# Fitting a Nanobody to a Helical Surface of a Tetrahydropterin Synthase

The surface considered here is built mostly from helices, with a few loop residues at its edge. Greasy side chains lie among acidic ones, so a binder must cover nonpolar ground while answering charge and polarity. It belongs to 6-carboxy-5,6,7,8-tetrahydropterin synthase from Actinomycetes, and the binder is a nanobody, a single antibody domain that makes contact mainly through three loops, CDR1 to CDR3. Every structure and every binding outcome below was computed from modeled complexes, not measured.

Target sequence: MFEITKRFTIEAAHFLPLVPDQHPCANMHGHSYVVEVSVAGELDEYGWVMDFAEIGSVFEPIRTLLDHRLLNDVAGLENPTSEIMSQWIFESMRPNVPRLAWVKVSETATSSSTYRPG

Starting nanobody sequence: QVQLQESGGGLVQAGGSLRLSCAASGHKYAFFNMGWFRQAPGKEREFVGAIGLPLDGTSYADSVKDRFTISRDNAKNTVYLEMNNLKPEDTAVYYCAASDYILINPDEAEKYDYWGQGTQVTVSS

Here is the predicted structure of the unmutated complex.
């Protein structure tokens, strides 16, 4: 059993509408998000779990929608915490990546949220 | 070549039900958005409803809300339109559409990349 990971970056703005008004995150601000996508399984005839280029191809529409955008304008991301983003991205990719194991969204170098089904 | 093929159209009496299917072929990945549009004679094509990833969220035109249901089978790249309590006003050619991208406004026909040939639905009084 192997697990492979591909990393992407998204530059986006957001605000958190449900926190108290005085919380800094209530104001619109930006992040350089790091999105890590993990696929698990046995090796195929090429010695791969999955071609990394295929992972990139499935992610590209997501990157195009989110990059350089206000995340709050995207359906399903009206409250765009890293937890909700990780789940949203996971569910967007799952139909095309059946062995998708988890998605991790990092807002900073020291903080992240990971979504696993189950 | 990507092809969308509708089926399930026909003649039905008012109050009846029909289920349309639209199967996609020639595309490597499941579509992010699939939708249904319709066009009655002498009228412009209008939005009926759409379904989109990630959570298969649905959107419907007000005129069909609560009567029509969209679902999909991503493994077969197929979208369904279950139509209940049909009215003569629902008579139209129904078109399936699909997009390679996640659509913010799924009711905008010009945003869909692929279209089927259409299937006739006729509702008699």
């Amino acid at each position: 059993m192997f697990e492979i990971t591909k990393r992407f970056t998204i530059e986006a703005a957001h605000f958190l509408p449900l926190v108290p008004d005085q919380h800094p995150c209530a104001n619109m601000h930006g992040h350089s998000y790091v999105v890590e996508v993990s696929v698990a399984g046995e090796l195929d005839e090429y010695g791969w779990v999955m071609d990394f280029a295929e992972i990139g191809s499935v992610f590209e529409p997501i990157r195009t929608l989110l990059d350089h955008r206000l995340l709050n304008d995207v359906a399903g991301l009206e409250n765009p915490t890293s937890e909700i983003m990780s789940q949203w991205i996971f569910e967007s990719m799952r139909p095309n990546v059946p062995r998708l194991a988890w998605v991790k969204v990092s807002e900073t170098a020291t903080s992240s949220s990971t979504y696993r089904p189950g | 070549q990507v092809q969308l093929q509708e089926s399930g159209g026909g003649l039905v009496q008012a109050g009846g039900s029909l289920r349309l299917s639209c199967a996609a072929s020639g595309h490597k990945y499941a579509f992010f958005n699939m939708g249904w549009f319709r066009q009655a004679p002498g009228k412009e094509r209008e939005f009926v409803g759409a379904i989109g990833l990630p959570l298969d969220g649905t959107s419907y035109a007000d005129s069909v809300k609560d009567r029509f249901t969209i679902s999909r089978d991503n493994a077969k790249n197929t979208v369904y339109l279950e139509m209940n309590n049909l009215k003569p006003e629902d008579t139209a050619v129904y078109y399936c559409a699909a997009s390679d991208y996640i659509l913010i406004n799924p009711d905008e026909a010009e945003k869909y990349d692929y279209w089927g040939q259409g299937t006739q639905v006729t509702v008699s009084s």

Residues are numbered sequentially along each chain. On the target, the helices supply V58, P61, I62, L65, W88 and P95 as nonpolar surface and E54, E60 and E91 as acids; R69, V74, A75 and G76 lie in loops. The model could not place the starting nanobody reliably, so its contacts were unknown. Each candidate was compared with the parent sequence, the best design up to that point.

## K28A with P54A

This candidate carried two replacements, K28A in CDR1 and P54A in CDR2. With both made, the complex was predicted to form less readily. K28A removed a positive charge and P54A a proline ring, leaving two small side chains. Neither sequence gave a reliable placement, so the contacts cannot explain the result. The parent sequence stayed as it was.

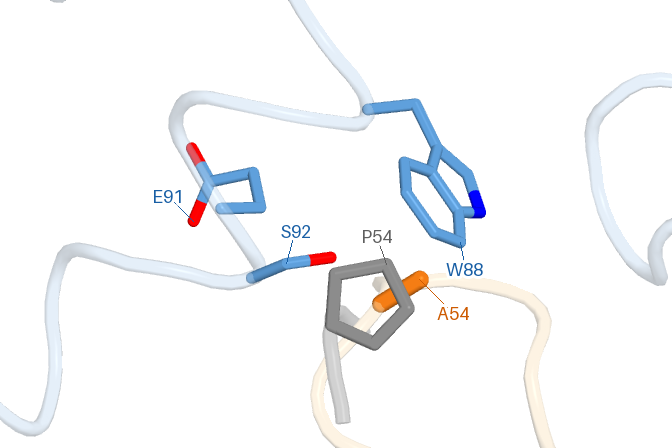
Close-up of the P54A replacement near target residues W88, E91 and S92, with the old side chain in gray, the new one in orange and the target's residues in blue. The close-ups each come from a single predicted structure, whose polar contacts are dashed; the description keeps to bonds found in a majority of the models.

## I104L

The single replacement I104L lay in CDR3. Computed for it was weaker binding to the target. Isoleucine and leucine are equally nonpolar and differ only in where the side chain branches, so any cause would have to lie in shape. With no trustworthy interface before or after, that remains open, and the parent sequence was kept.

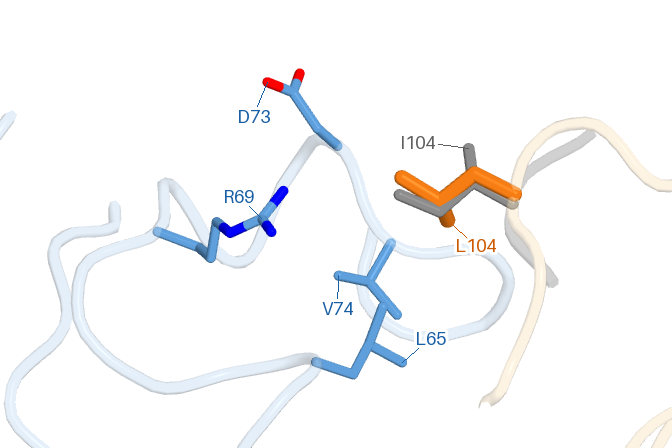
Close-up of the I104L replacement near target residues L65, R69, D73 and V74.

## L53Y with P54V

Two neighbors in CDR2 changed together, L53Y and P54V. Judged against the parent sequence, their predicted effect on binding was a reduction. L53Y brought in a larger, aromatic side chain with a hydroxyl; P54V exchanged one nonpolar side chain for another. Without dependable contacts, the result could not be assigned to either, and neither was carried forward.

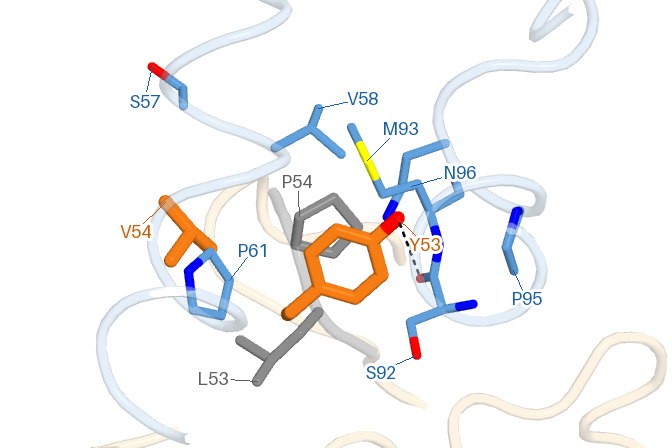
Close-up of L53Y and P54V near target residues including V58, P61, S92 and P95, with the old binder laid onto the new pose.

## I102V with I104L

Here I102V and I104L were both made in CDR3. Per the model, the pair probably impaired recognition of the target. I102V shortened a nonpolar side chain, while I104L reshaped another without changing its character. The interface was still unresolved, so no contact could be said to have been lost. The parent sequence again stood.

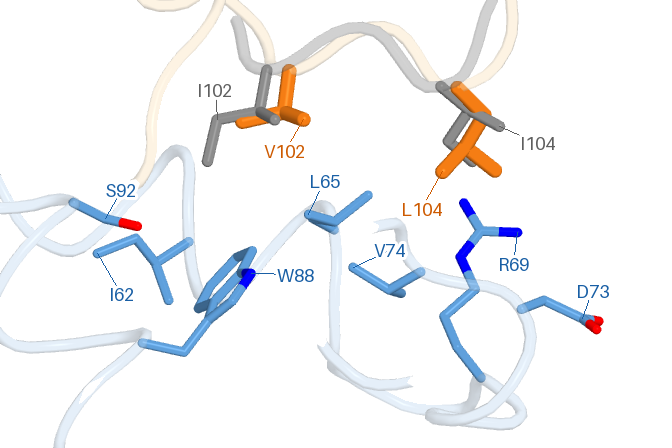
Close-up of I102V and I104L near target residues including I62, L65, R69 and W88.

## F32V with P54K

This candidate combined F32V in CDR1 with P54K in CDR2. With both in place, the binder was predicted to underperform the parent sequence. F32V gave up an aromatic ring, and P54K put a positive charge where a nonpolar residue had been. Either might matter, but the model offered no reliable contacts by which to judge. Both replacements were dropped.

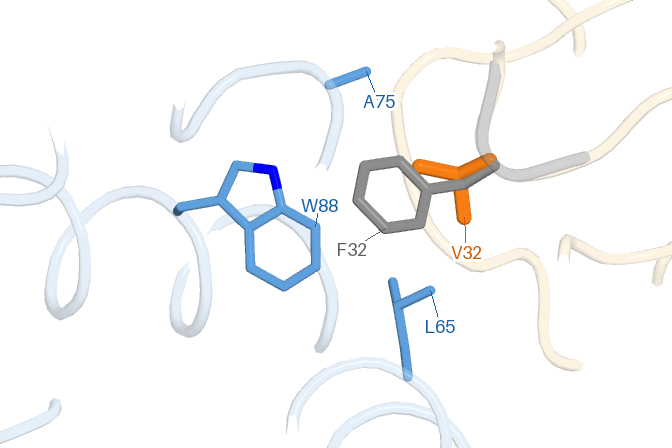
Close-up of the F32V replacement near target residues L65, A75 and W88, with the old binder laid onto the new pose.

## Y29N with L53S

The replacements were Y29N in CDR1 and L53S in CDR2. Computationally, the binder carrying them bound unfavorably compared with the parent sequence. Both new side chains were smaller and polar, Y29N losing an aromatic ring and L53S a greasy chain. Contacts were undefined on both sides of the comparison, so the cause stayed unknown and the parent sequence did not change.

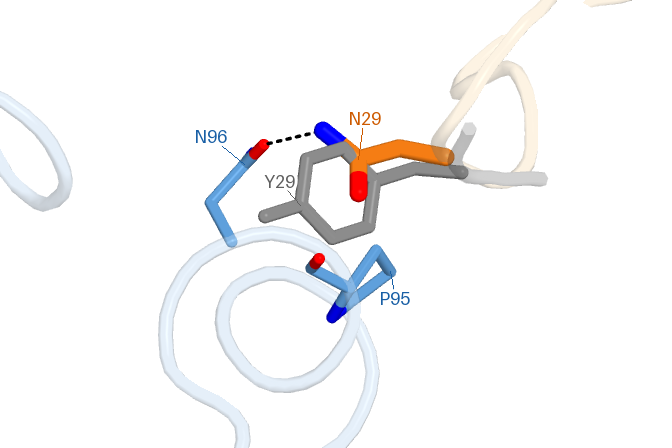
Close-up of the Y29N replacement near target residues P95 and N96, with the old binder laid onto the new pose.

## D100W

One replacement was made, D100W in CDR3. With it, the complex was predicted to form far more readily. The contacts of D100 had been undefined; W100 was placed against V58 and P61 of the target. A likely reason is that a broad, uncharged aromatic side chain suits this nonpolar patch better than a small acid. D100W entered the parent sequence, whose interface could now be read.

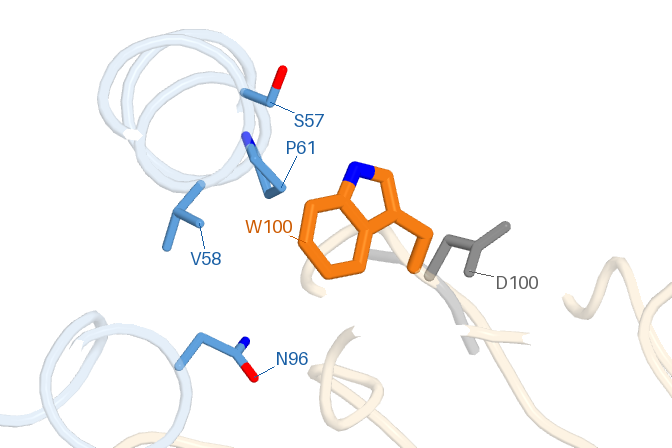
Close-up of the D100W replacement near target residues S57, V58, P61 and N96.

## Y29W with F32T

Both replacements, Y29W and F32T, fell in CDR1. Computed for the pair was much weaker binding to the target. In the parent sequence, Y29 hydrogen-bonded to E54 and lay against V58 and N96, while F32 covered P61 and S92. The candidate had no reliable placement. F32T removed an aromatic ring from a nonpolar contact, which may have contributed, but the two effects cannot be separated. The parent sequence was retained.

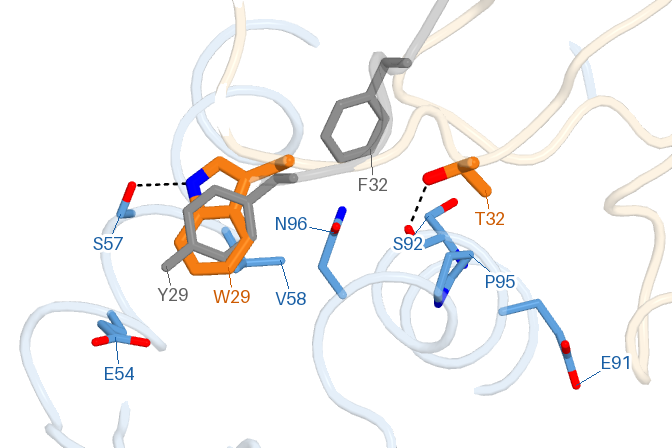
Close-up of Y29W and F32T near target residues including E54, V58, S92 and N96.

## Y101Q

Y101Q replaced an aromatic residue of CDR3 with a polar, uncharged one. Judged against the parent sequence, its predicted effect on binding was neutral. Y101 had rested on P61 and T64, whereas Q101 only grazed them, and W100 lost its contact with V58. These losses would suggest a weaker complex, so the contacts do not explain the even result. Y101Q was not carried forward.

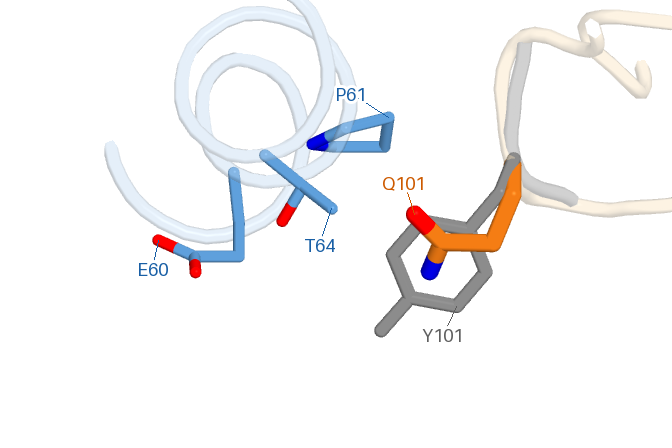
Close-up of the Y101Q replacement near target residues E60, P61 and T64.

## F32Y with G57R

This candidate paired F32Y in CDR1 with G57R in CDR2. Per the model, the two together probably enhanced recognition of the target. Y32 kept the contacts of F32 with P61 and S92, and its side chain added a hydrogen bond to the backbone of V58. R57 made only marginal contact with A75 and G76, where G57 had made none that lasted; I104 also gained contact with R69. The added hydroxyl of Y32 offers a plausible reason, though G57R was not tested apart. Both replacements joined the parent sequence.

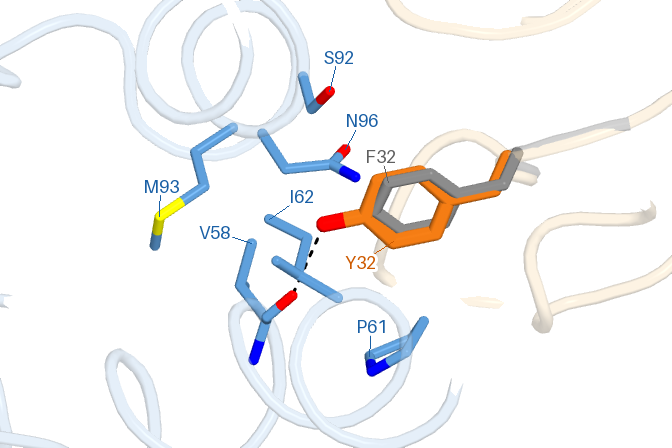
Close-up of the F32Y replacement near target residues including V58, P61, S92 and N96.

## Y29F with I104L

Y29F in CDR1 was made together with I104L in CDR3. With both in place, the binder was predicted to underperform the parent sequence by a wide margin. Y29 had bonded to E54 and touched V58 and N96; I104 had rested on L65 and R69. No dependable placement remained. Phenylalanine keeps the ring but lacks the hydroxyl, so losing the bond to E54 may have mattered, although I104L changed too. The parent sequence was unchanged.

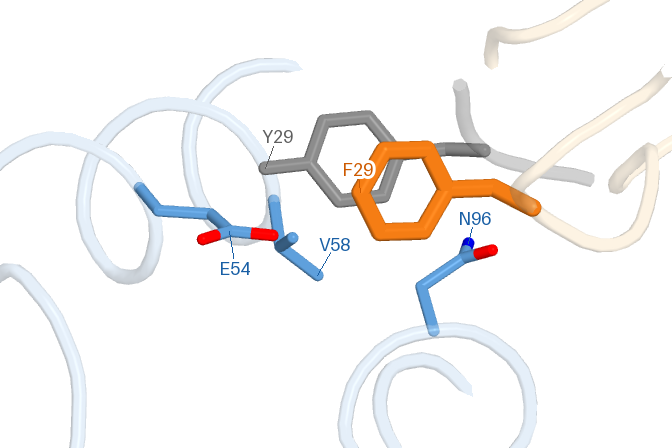
Close-up of the Y29F replacement near target residues E54, V58 and N96.

## Y29R with P54V

The replacements were Y29R in CDR1 and P54V in CDR2. Computationally, the binder carrying them bound far less favorably than the parent sequence. Y29 had served E54, V58 and N96, and P54 had lain against W88, E91 and S92; the new complex could not be placed reliably. Arginine's positive charge might have been expected to suit E54, but it evidently did not rescue this pair. Neither replacement was kept.

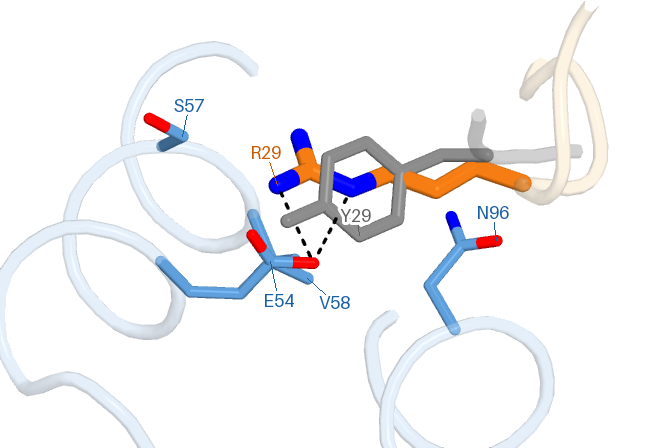
Close-up of the Y29R replacement near target residues E54, S57, V58 and N96.

## F31P

The lone replacement was F31P in CDR1. With it, the complex was predicted to form far less readily. F31 had no lasting contact with the target, and P31 left the binder without a reliable placement. Direct contacts therefore do not explain the loss; an effect on the loop itself is possible but was not shown. F31 remained in the parent sequence.

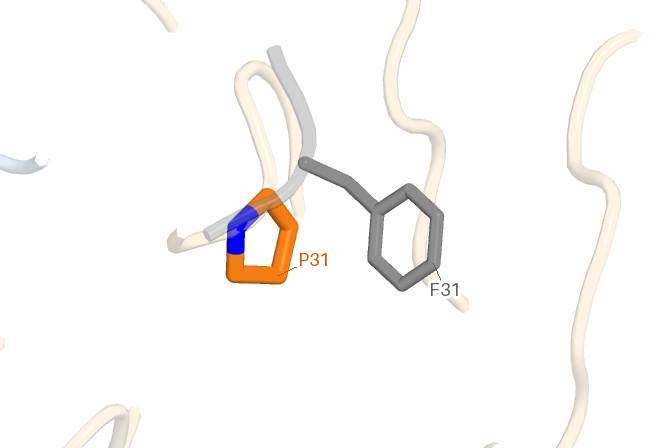
Close-up of the F31P replacement, with no target residue near enough to be drawn.

## Y29K

Y29K was tested by itself in CDR1. Computed for it was much weaker binding to the target. K29 still touched E54 and N96, but the hydrogen bond to E54 and the contact with V58 were gone. Elsewhere, K28 lost its salt bridge with E54 and I104 its contact with R69. Lysine has no aromatic ring to cover V58, which may be part of the reason. The parent sequence kept Y29.

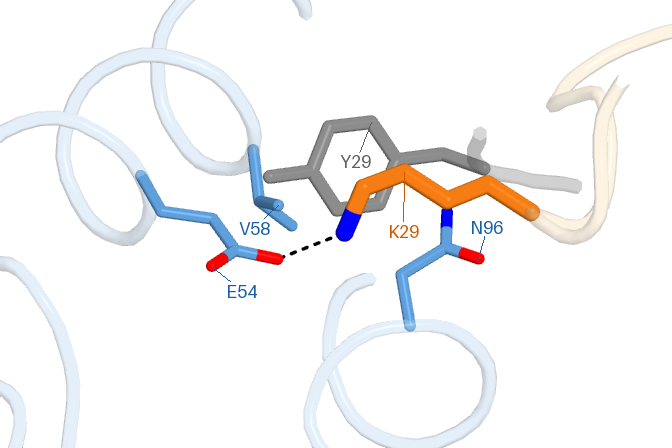
Close-up of the Y29K replacement near target residues E54, V58 and N96.

## P54N with I104L

P54N in CDR2 was combined with I104L in CDR3. Judged against the parent sequence, their predicted effect on binding was an improvement. N54 kept the contacts of P54 with W88, E91 and S92 and added side-chain hydrogen bonds to S92 and to the backbone of W88. L104 exchanged the contacts of I104 with L65 and R69 for one with V74. The polar side chain of N54 plausibly helped, but the share due to each replacement is unknown. Both were carried forward.

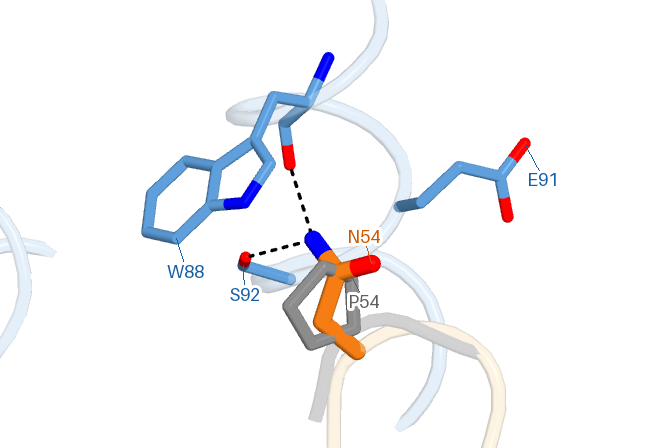
Close-up of the P54N replacement near target residues W88, E91 and S92.

## N54Q with I102D

This candidate joined N54Q in CDR2 to I102D in CDR3. Per the model, the pair probably impaired recognition of the target severely. Q54 kept its bond to S92 and its contact with E91 but lost W88 altogether. I102 had covered P61, I62 and L65; D102 reached only L65. L104 gained L65, while L55 lost E91. An acid is poorly suited to such a nonpolar patch, a likely though unisolated factor. The parent sequence stood.

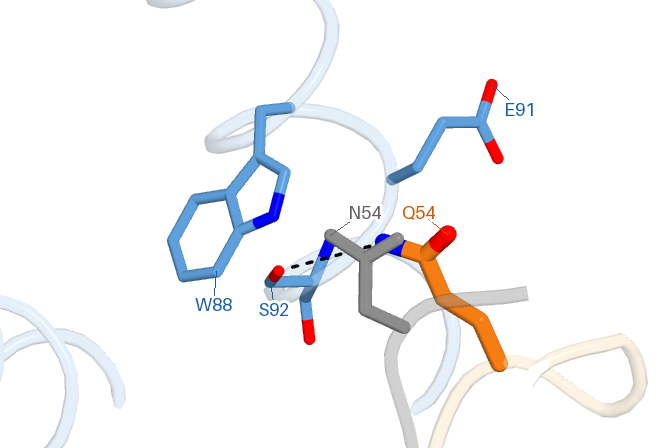
Close-up of the N54Q replacement near target residues W88, E91 and S92.

## A30L with N54P

A30L in CDR1 and N54P in CDR2 were made together. With both in place, the binder was predicted to underperform the parent sequence. L30 kept the backbone hydrogen bond to N96 and added contact with P95 and N96. P54 still touched W88, E91 and S92 but lost both of N54's hydrogen bonds, a plausible reason for the decline; R57 gained contact with A75. Neither replacement was adopted.

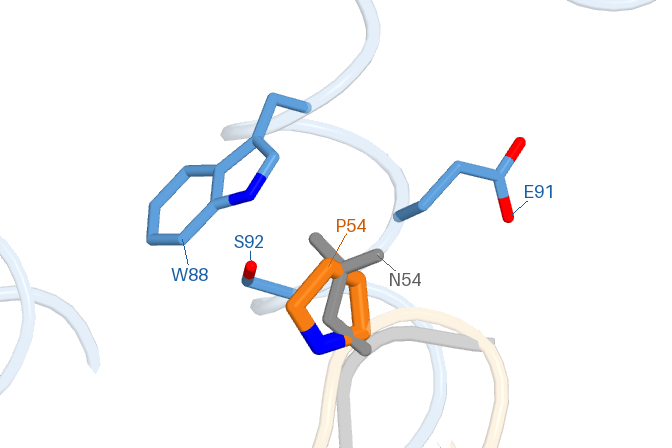
Close-up of the N54P replacement near target residues W88, E91 and S92.

## A30S with Y32F

The two CDR1 replacements were A30S and Y32F. Computationally, the binder carrying them bound far less favorably than the parent sequence. S30 preserved the backbone hydrogen bond to N96. F32 still covered P61 and S92 but, lacking a hydroxyl, lost the bond to the backbone of V58. That loss is the only contact change seen and may explain the result, although A30S was not tested alone. The parent sequence remained.

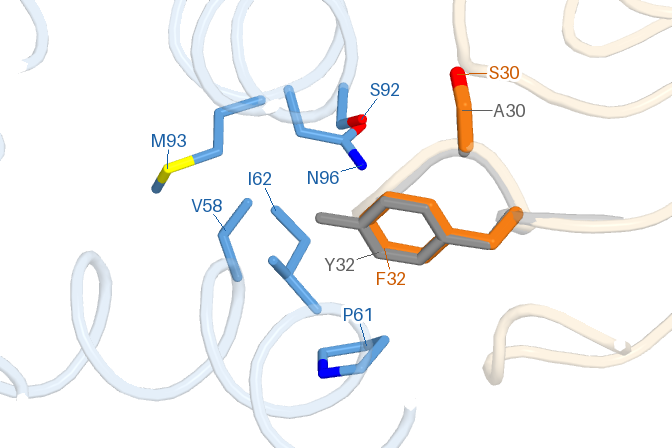
Close-up of Y32F and A30S near target residues including V58, P61, S92 and N96.

## The final design

The best candidate overall was the one that introduced P54N and I104L. It also carried D100W, F32Y and G57R, and was predicted to bind far better than the starting nanobody, through a confidently modeled interface.

Final nanobody sequence: QVQLQESGGGLVQAGGSLRLSCAASGHKYAFYNMGWFRQAPGKEREFVGAIGLNLDRTSYADSVKDRFTISRDNAKNTVYLEMNNLKPEDTAVYYCAASWYILLNPDEAEKYDYWGQGTQVTVSS

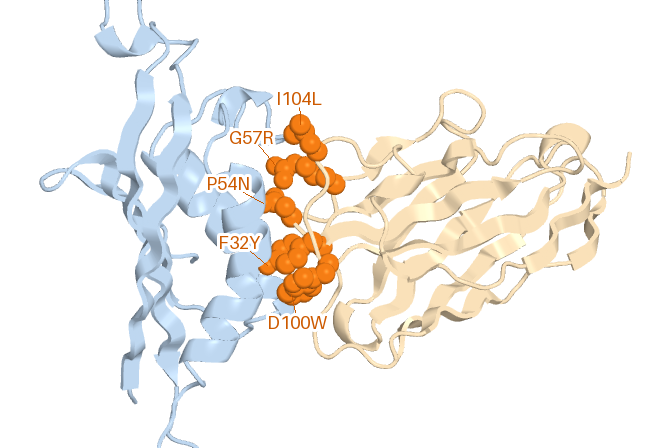
The whole final complex, with the target in pale blue, the binder in pale orange and the side chains that differ from the start as orange spheres.

## What this target wants from a binder

The predictions favor a broad aromatic side chain at position 100, against V58 and P61; D100W, made alone, gave the clearest evidence. At position 29 they favor tyrosine, which pairs a ring over V58 and N96 with a hydrogen bond to E54. Lysine alone was much worse there, and no other replacement tried did better, though those came in pairs.

Tyrosine is also favored at position 32, covering P61 and S92 while bonding to the backbone of V58. At position 54, a small polar side chain such as asparagine appears to suit W88 and S92; proline, though it fills the space, lacks those bonds. Both lessons rest on paired replacements.

A nonpolar residue at position 102 seems suited to P61, I62 and L65, and an acid there is best avoided. Position 101 tolerated glutamine. Leucine at 104 did worse alone in the starting sequence yet belongs to the final design, so its value appears to depend on its surroundings. Proline at position 31 is also best avoided, even though F31 touches nothing on the target.